Side-chain changes in a minibinder against a bacterial surface antigen domain

A phenylalanine on one strand of the target lies at the centre of the modelled site, where a loop and a helix of the binder converge on it. The target is a bacterial surface antigen (D15) domain-containing protein from Porphyromonadaceae, possibly represented here by a single domain, and its partner is a minibinder of 93 residues.

The target sequence is: MKLSGASYNETKTMFGVPFAQFAKAALDLRYSYRISRKSTLATHFATGAIYPYGNATTAPYIEQFYVGGANSIRAFTVRSIGPGRYRASEESAYSFMDRVGEFKLEANVEYRSRLFGNCYGALFVDAGNVWLLRPDSARPGASLREAGSVGGLLDAIAVGTGAGLRYDLSFLVVRFDVGVGLHLPYETTRKGWYNIPRFRDALGFHLAIGYPF

The starting binder is: SLSPEEQRELRQELARHMAENGGELIFAVNNPEGVELARRIKANPPDDLPMSPERKAILVEVLEITLNIYDFLDDLFNSDEFNDYFGKYFDGR

Predicted starting complex, target first:
């Protein structure tokens, strides 16, 4: 298990400079288990909090957390989930600014297996959300306090699953993932835990080209 | 072709995108930022990328293939045929 991210980027497990308008801490845990010569189970857990103080009533937008996208919950687009159970209006030009939070939970589980040659397959489950620490009247349902119970907190976790391919060109890795949404953190016209009313609205595909570090 | 200033700006934009995305150039459905960046890199690969001319040519070919796949899937997933078929079985019941 490897603890990383927080000590290098801005925050440590200790709070930042006392004169800043906020304190931020994050934990990013990644663990890979080799099941066989061809297959690996990769897990990822991320959590973090940012706390505004002094004259600040909210943390700076650029410092706040979000979920969604190719390295997060692959079924949903970047900054398309949360905070909490809040459902932003699609008509607002600033709708992406609404979908950040001061507390984050995210978990990803991915099974990878070599298929043939340099081609690898993957199956994954992604889950997470962000929340505000305090209620915001402009964003009902957004805060941890509004969850009300453990069950309410769990219902606010967005979930997606999917499959992908990796092609290793040695100096490049090409990645293709298709994510399918299973659970949105807010009520929709579809009843039940699987509450995606339109299949394509929670269908994400991602192509990525990476240079190995 | 791009001026030296334009190439520097494109390289800086690519570097920022990759830093924000775990060292990857990402193309996402309904998020054109990465797609547009990929198209610009394919059309005008910066001269000072840290790779050989052979590897740069492979990168351009990979970009072409991935953008074609993206365009096909984007068109398919937004087509009336796709939405009519899956709407009957998934949407709203």
């Amino acid at each position: 298990m490897k603890l990383s991210g927080a000590s290098y980027n801005e925050t440590k497990t200790m709070f930042g400079v006392p004169f800043a308008q906020f304190a931020k801490a994050a934990l990013d845990l990644r663990y890979s288990y080799r099941i066989s010569r061809k297959s690996t189970l990769a897990t990822h857990f991320a959590t973090g909090a940012i706390y505004p103080y002094g004259n600040a009533t909210t943390a700076p937008y650029i410092e706040q957390f979000y979920v969604g996208g190719a390295n997060s919950i692959r079924a949903f687009t970047v900054r398309s989930i949360g905070p909490g159970r809040y459902r932003a209006s699609e008509e607002s030009a600033y709708s992406f600014m609404d979908r950040v939070g001061e507390f984050k939970l995210e978990a990803n589980v991915e099974y990878r297996s070599r298929l043939f040659g340099n081609c690898y397959g993957a199956l994954f489950v992604d889950a997470g959300n962000v929340w505000l620490l305090r209620p915001d009247s402009a964003r009902p349902g957004a805060s941890l306090r509004e969850a009300g119970s453990v069950g309410g907190l769990l219902d606010a976790i967005a979930v997606g699953t999917g499959a992908g391919l990796r092609y290793d060109l040695s100096f490049l890795v090409v990645r293709f993932d298709v994510g399918v949404g299973l659970h949105l953190p807010y009520e929709t016209t579809r009843k039940g835990w699987y509450n995606i009313p339109r299949f394509r609205d929670a269908l994400g595909f991602h192509l990525a080209i990476g240079y190995p570090f | 072709s791009l001026s030296p200033e334009e190439q520097r700006e494109l390289r800086q934009e690519l570097a920022r995108h990759m830093a924000e995305n775990g060292g990857e150039l990402i193309f996402a459905v309904n998020n054109p930022e990465g797609v547009e960046l990929a198209r610009r890199i394919k059309a005008n690969p910066p001269d000072d990328l840290p790779m050989s001319p052979e590897r740069k040519a492979i990168l351009v070919e990979v970009l072409e293939i991935t953008l074609n796949i993206y365009d096909f899937l984007d068109d398919l997933f937004n087509s009336d045929e796709f939405n009519d078929y899956f709407g009957k079985y998934f949407d709203g019941r």

All structures, and all judgements of how a change affects binding, are computed rather than measured.

In the starting design, a short binder strand pairs with the backbone of target L207 and I209. The binder's third helix lies across a hydrophobic surface that includes the central phenylalanine, target F205, while its fourth helix and tail gather around target F199. Each step alters the current lead, the best binder up to that point.

Consider first D to R at position 74, in the third helix. Predicted affinity is neither raised nor lowered, and the starting design remains the current lead. Aspartate and arginine both only graze target F205, which may be why reversing the charge matters so little. Binder N78 also loses its hydrogen bond to target R200, at no evident cost.

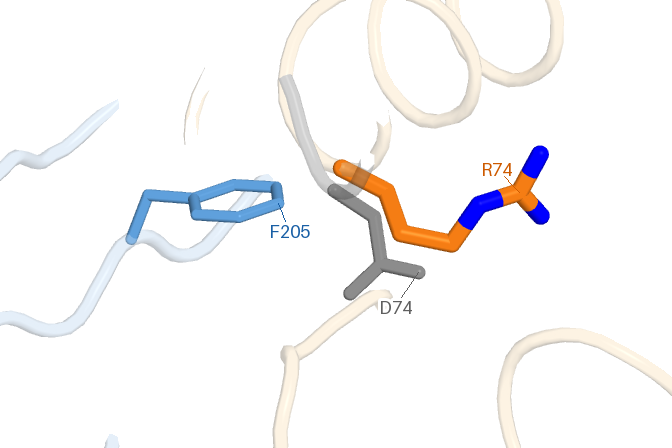
The change from D to R at position 74 is shown beside target F205, with the old side chain in gray, the new one in orange and the target in blue. These views use one predicted model apiece and draw its polar contacts as dashes; the text counts only contacts that most of the models share.

Grafting F to L at position 27 onto the current lead improves its predicted grip, and the change is kept. This strand residue retains its backbone hydrogen bond and packing with target L207 but gives up target I209. Meanwhile, binder I26 gains contact with target A208, and binder T66 with target L207 and I209. The smaller side chain plausibly lets both strand and helix settle closer to the target.

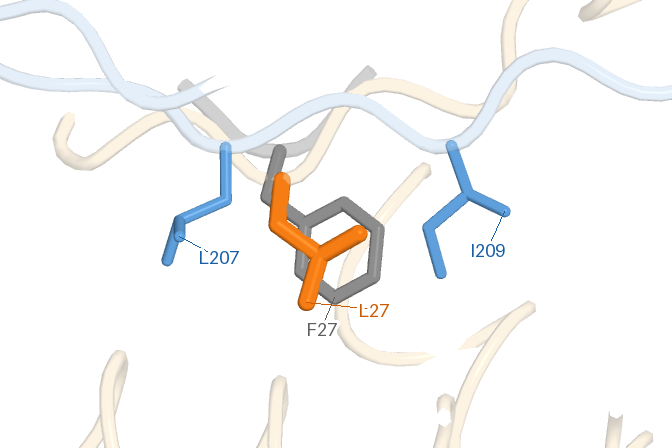
F to L at position 27 is shown with target L207 and I209.

The next step tries L to P at position 25, and modelled binding drops sharply, so leucine stays. Its backbone hydrogen bond with target I209 gives way to one with target Y211, and the proline rests against target Y211 and F213. Binder E24 also loses contact with target A208. Proline lacks an amide hydrogen and constrains the backbone, so it probably disrupts the strand pairing in a way the new contacts cannot repay.

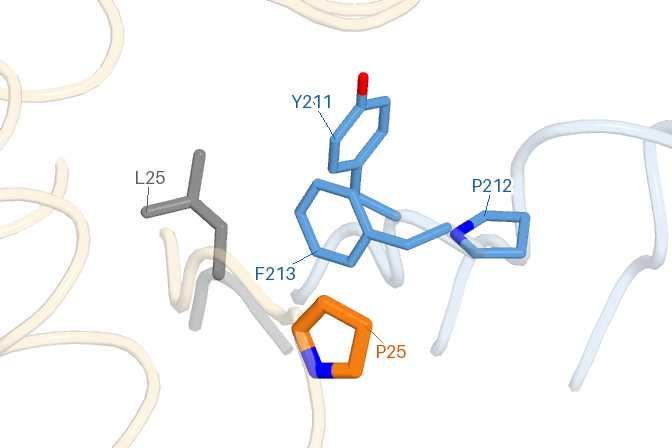
L to P at position 25 is shown near target Y211, P212 and F213, with the old binder laid onto the new pose.

According to the model, L to R at position 63 greatly weakens the interface, and the change is discarded. The leucine, in the third helix, lies against target I209, whereas the arginine variant cannot be placed reliably on the target. The cost of burying a charge against a hydrophobic surface is a likely explanation, though there are no dependable new contacts to confirm it.

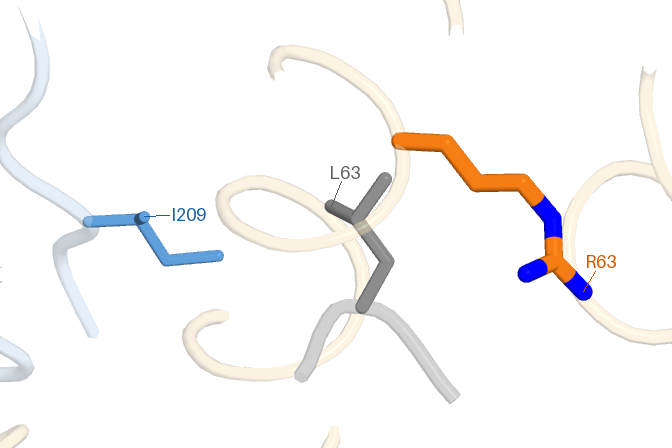
L to R at position 63 is shown beside target I209, with the variant laid onto the earlier design's pose.

If the binder takes on N to D at position 30, its engagement is expected to be enhanced, and this variant becomes the current lead. The residue, in the loop after the strand, still touches target T77 and now forms a hydrogen bond to the backbone of target V78. A carboxylate is a good acceptor for a backbone amide, which may explain a gain made with almost no change in size.

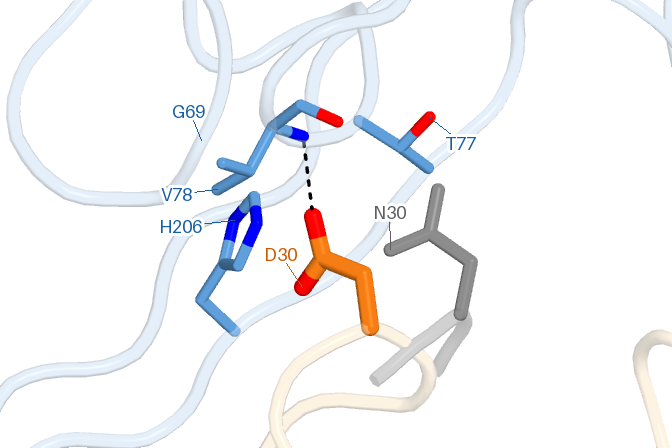
N to D at position 30 is shown among target G69, T77, V78 and H206.

With V to P at position 29 and L to M at position 73 together, the binder is predicted to be tighter, and both changes are carried forward. The loop proline meets target F205 as valine did, and the helical methionine keeps leucine's contacts with target F176 and F205. Binder D74 now also rests against F205. Proline may stiffen the loop and flexible methionine may fit the aromatic rings better, but the gain cannot be assigned to either alone.

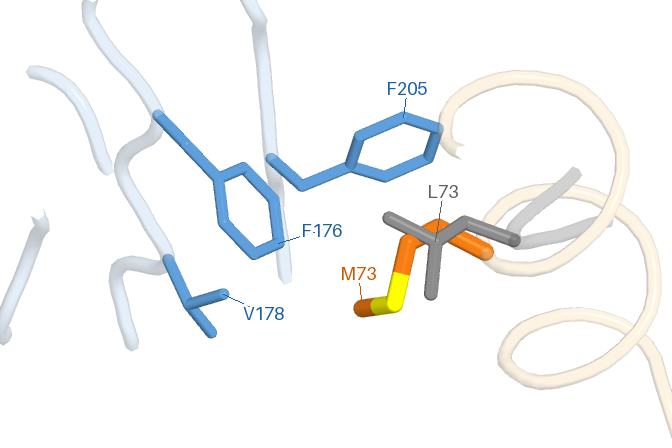
L to M at position 73 is shown with target F176, V178 and F205.

Consider D to N at position 91, in the tail. Computed affinity stays about level, and aspartate is retained. Asparagine keeps the contact with target R198, but exchanges a hydrogen bond to the backbone of target F199 for packing against that residue, while its own backbone bonds to target R190. Binder D30 also gains packing with target V78. These gains and losses appear to balance.

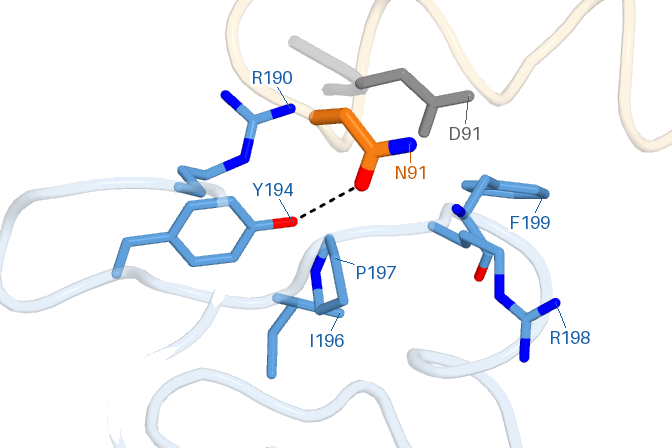
D to N at position 91 is shown with target R190, P197, R198 and F199 among its surroundings.

Introducing N to Y at position 83 leaves the predicted grip essentially unchanged, so the current lead stands. From the fourth helix, asparagine touches target R200, while the larger tyrosine also reaches target F199 and L203. Binder F77, however, loses target V178, so the added packing may be offset elsewhere.

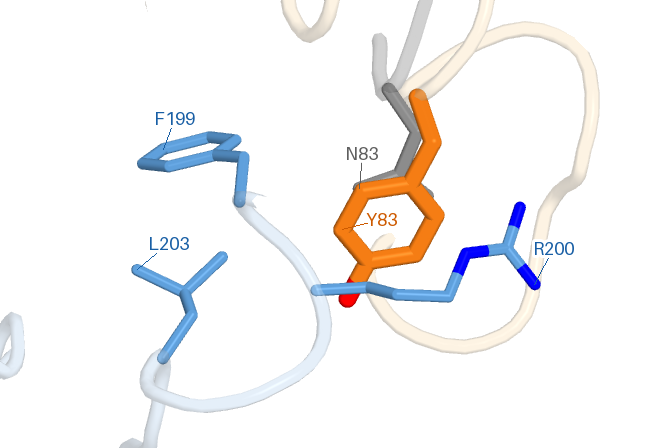
N to Y at position 83 is shown with target F199, R200 and L203.

When Y to H at position 70 is tried with N to Q at position 83, modelled binding holds steady, and neither is adopted. In the third helix, histidine keeps tyrosine's contact with target F205 but not with L207. Glutamine stays against target R200 and adds a hydrogen bond to its backbone, and the backbone of binder D91 bonds to target R190. The changes could compensate for each other, or each could be neutral.

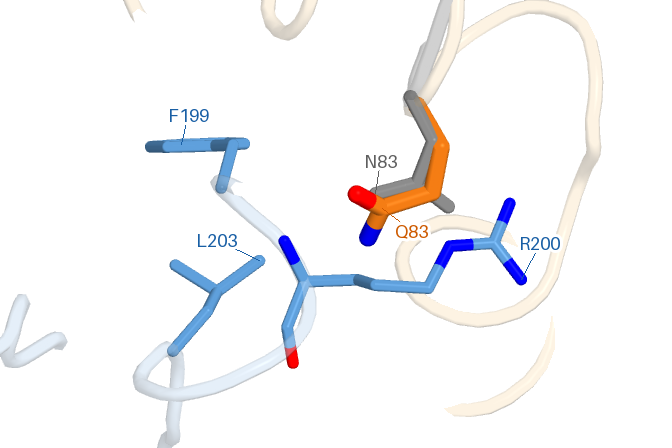
N to Q at position 83 is shown with target F199, R200 and L203.

The model finds that T to M at position 66 leaves the interface about as strong as before, and threonine stays. Methionine extends from the third helix to target V174 and A208, in addition to L207 and I209. Binder L25 gains packing with I209, but binder V62 loses it, and binder M18 parts from target Y211. The site seems to accommodate a larger nonpolar group by redistributing contacts.

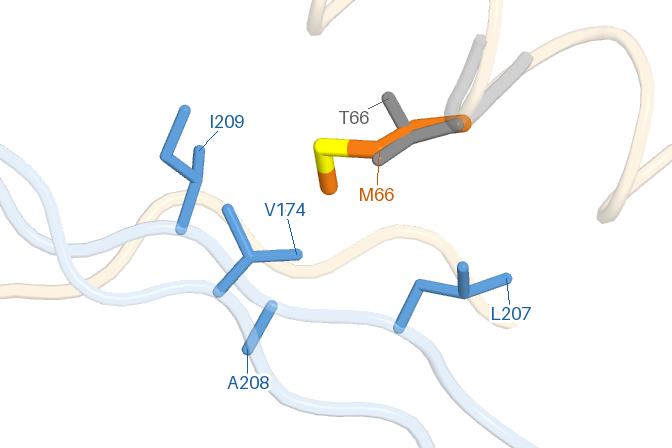
T to M at position 66 is shown with target V174, L207, A208 and I209.

If the binder takes on A to K at position 28 and T to R at position 66, its engagement is expected to be severely impaired, and the pair is dropped. In the current lead, the loop alanine touches target H206 and the threonine touches target L207 and I209. The variant has no trustworthy bound arrangement. Since methionine is tolerated at position 66, charge is a likelier problem there than length, but the lysine could be partly or wholly responsible.

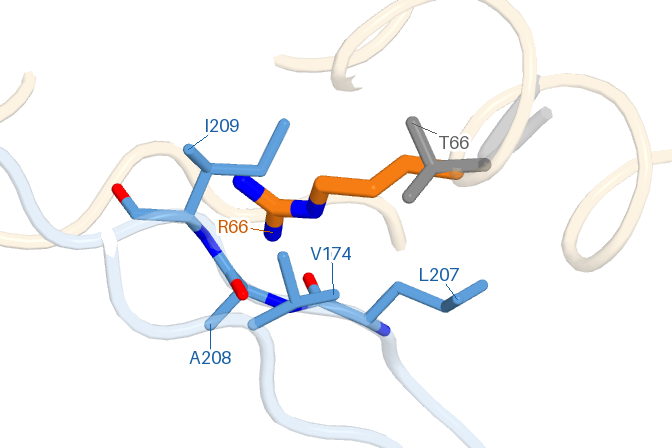
T to R at position 66 is shown with target V174, L207, A208 and I209, with the variant laid onto the earlier design's pose.

With E to Y at position 24, the binder is predicted to be on par with the current lead, which is retained. Glutamate, in the strand, forms a salt bridge with target R175 and touches target A208. Tyrosine instead lies against target R175, A208, I209 and G210, so broader packing apparently substitutes for the charge pair.

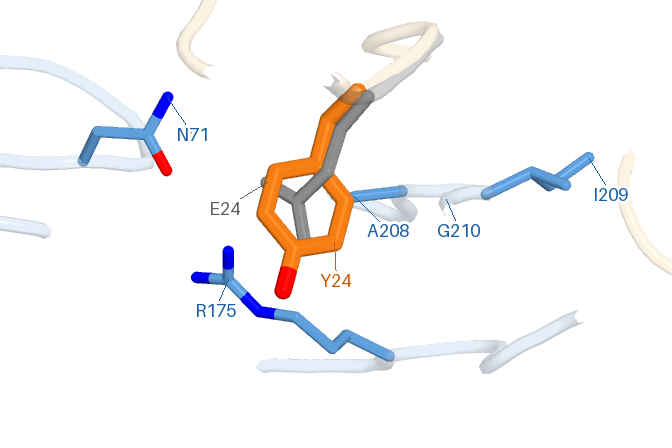
E to Y at position 24 is shown with target N71, R175, A208, I209 and G210.

Consider K to R at position 42, which neither raises nor lowers predicted affinity and is not kept. Neither side chain makes lasting contact with the target from this position in the second helix, and the positive charge is conserved, so little effect is unsurprising.

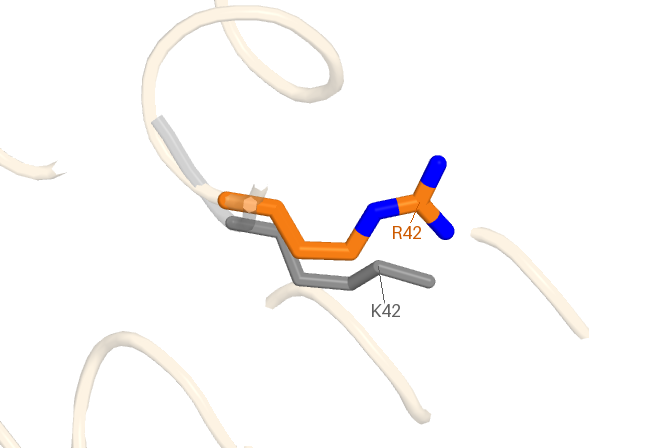
K to R at position 42 is shown, with no target residue near enough to draw.

Grafting E to L at position 24 and G to D at position 92 onto the current lead leaves its modelled grip much the same, and neither is carried forward. Leucine keeps target A208 but forfeits the salt bridge with target R175. In the tail, where glycine only brushes target R190 and P197, aspartate lies against both and forms a backbone hydrogen bond with P197. Binder F82 loses target F199. The separate effects are unresolved, although the salt bridge again looks replaceable.

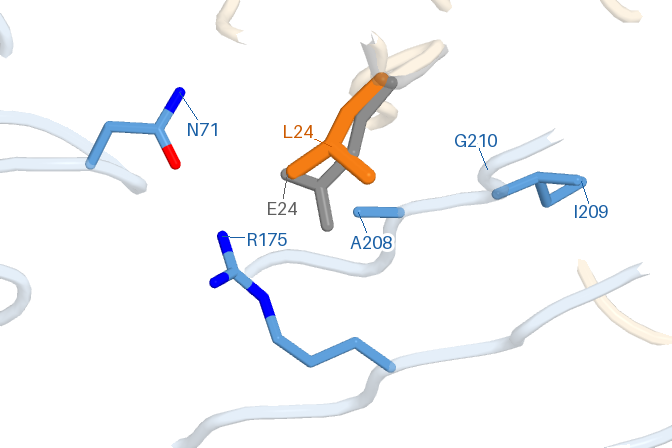
E to L at position 24 is shown with target N71, R175, A208, I209 and G210.

Another step tries N to Q at position 78, and computed binding holds steady, leaving the current lead in place. The asparagine, in the third helix, by now only skims target R200, and glutamine finds no consistent partner. The backbone of binder D91 gains a hydrogen bond to target R190, without apparent benefit.

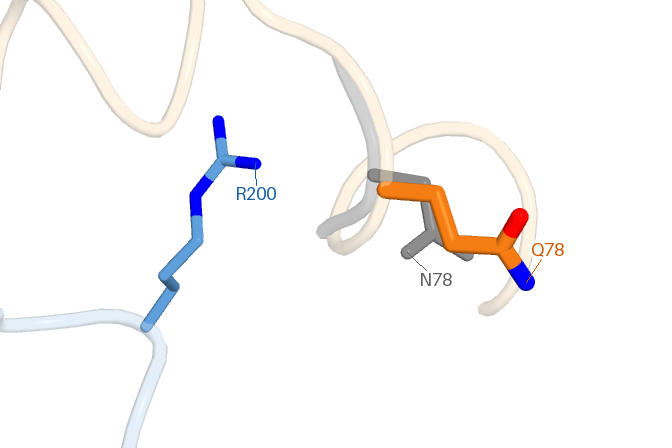
N to Q at position 78 is shown beside target R200.

In the model, G to E at position 23 leaves the strength of the interface intact, and glycine stays. Both residues make only glancing contact with target I209, G210 and Y211 from the loop before the strand, suggesting that the added carboxylate is neither buried nor usefully paired.

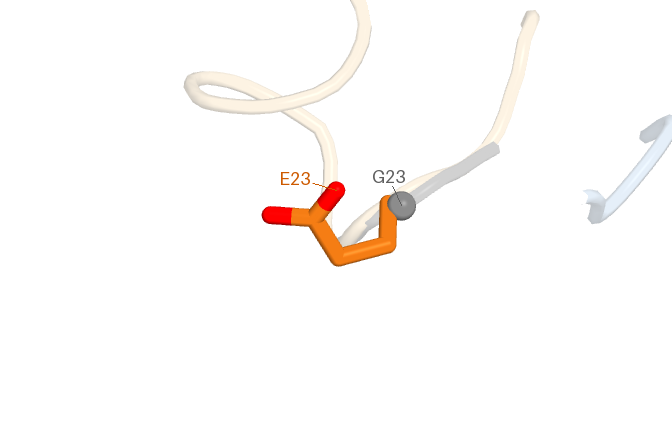
G to E at position 23 is shown, with no target residue close enough to include.

If the binder takes on F to V at position 90, its engagement is expected to be preserved, and the current lead is unchanged. Valine, in the fourth helix, still meets target F199, but the backbone hydrogen bond to target R190 is lost. Binder D91 gains a salt bridge with R190 and packing against F199, which may make up for the smaller side chain.

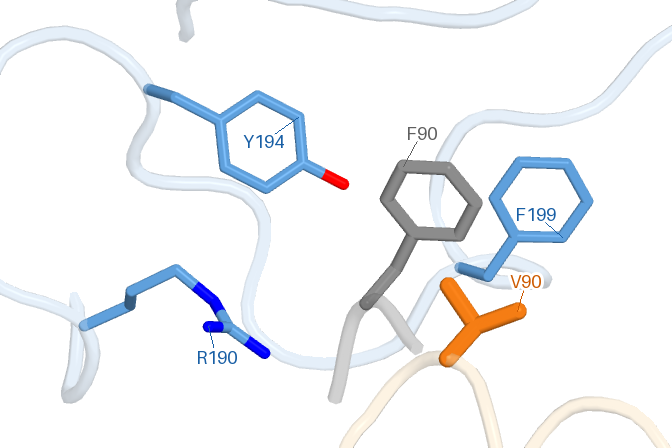
F to V at position 90 is shown with target R190, Y194 and F199.

The best design overall is therefore the one reached at the sixth step, carrying F to L at position 27, V to P at position 29, N to D at position 30 and L to M at position 73. It is predicted to bind far better than the starting design, and its interface is modelled with confidence.

Its sequence is: SLSPEEQRELRQELARHMAENGGELILAPDNPEGVELARRIKANPPDDLPMSPERKAILVEVLEITLNIYDFMDDLFNSDEFNDYFGKYFDGR

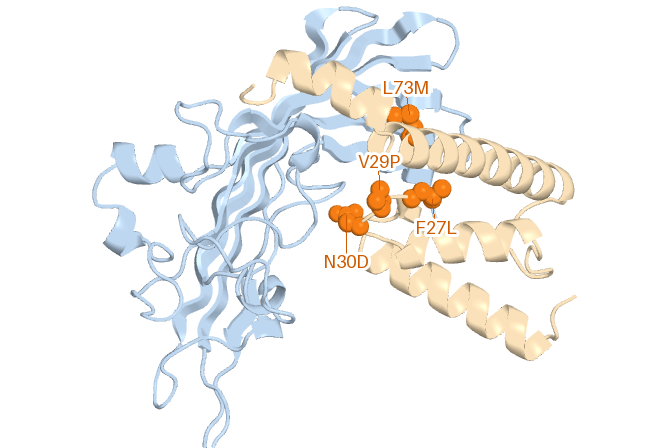
The whole final complex is shown with the target in pale blue, the binder in pale orange and the side chains that differ from the start as orange spheres.

For this target, the predictions favor a binder strand that pairs with target I209 and L207 through positions 25 and 27, with an intact backbone amide at 25 and leucine in preference to phenylalanine at 27. In the following loop they favor aspartate at 30, able to accept a hydrogen bond from the target backbone, and proline at 29 in combination with methionine at 73. Nonpolar or uncharged side chains at binder positions 62, 66, 70, 73 and 77 cover the hydrophobic surface around target F205, L207 and I209. Hydrophobic residues at binder positions 82, 86 and 90 surround target F199, with valine sufficing at 90.

Binder positions 23, 24, 42, 74, 78, 83, 91 and 92 tolerate the alternatives tried, and extra contacts there bring no predicted gain. The predictions argue against proline at position 25, arginine at 63, and long positive side chains placed together at 28 and 66. They favor keeping the strand paired and the helix face over target L207 and I209 free of charge.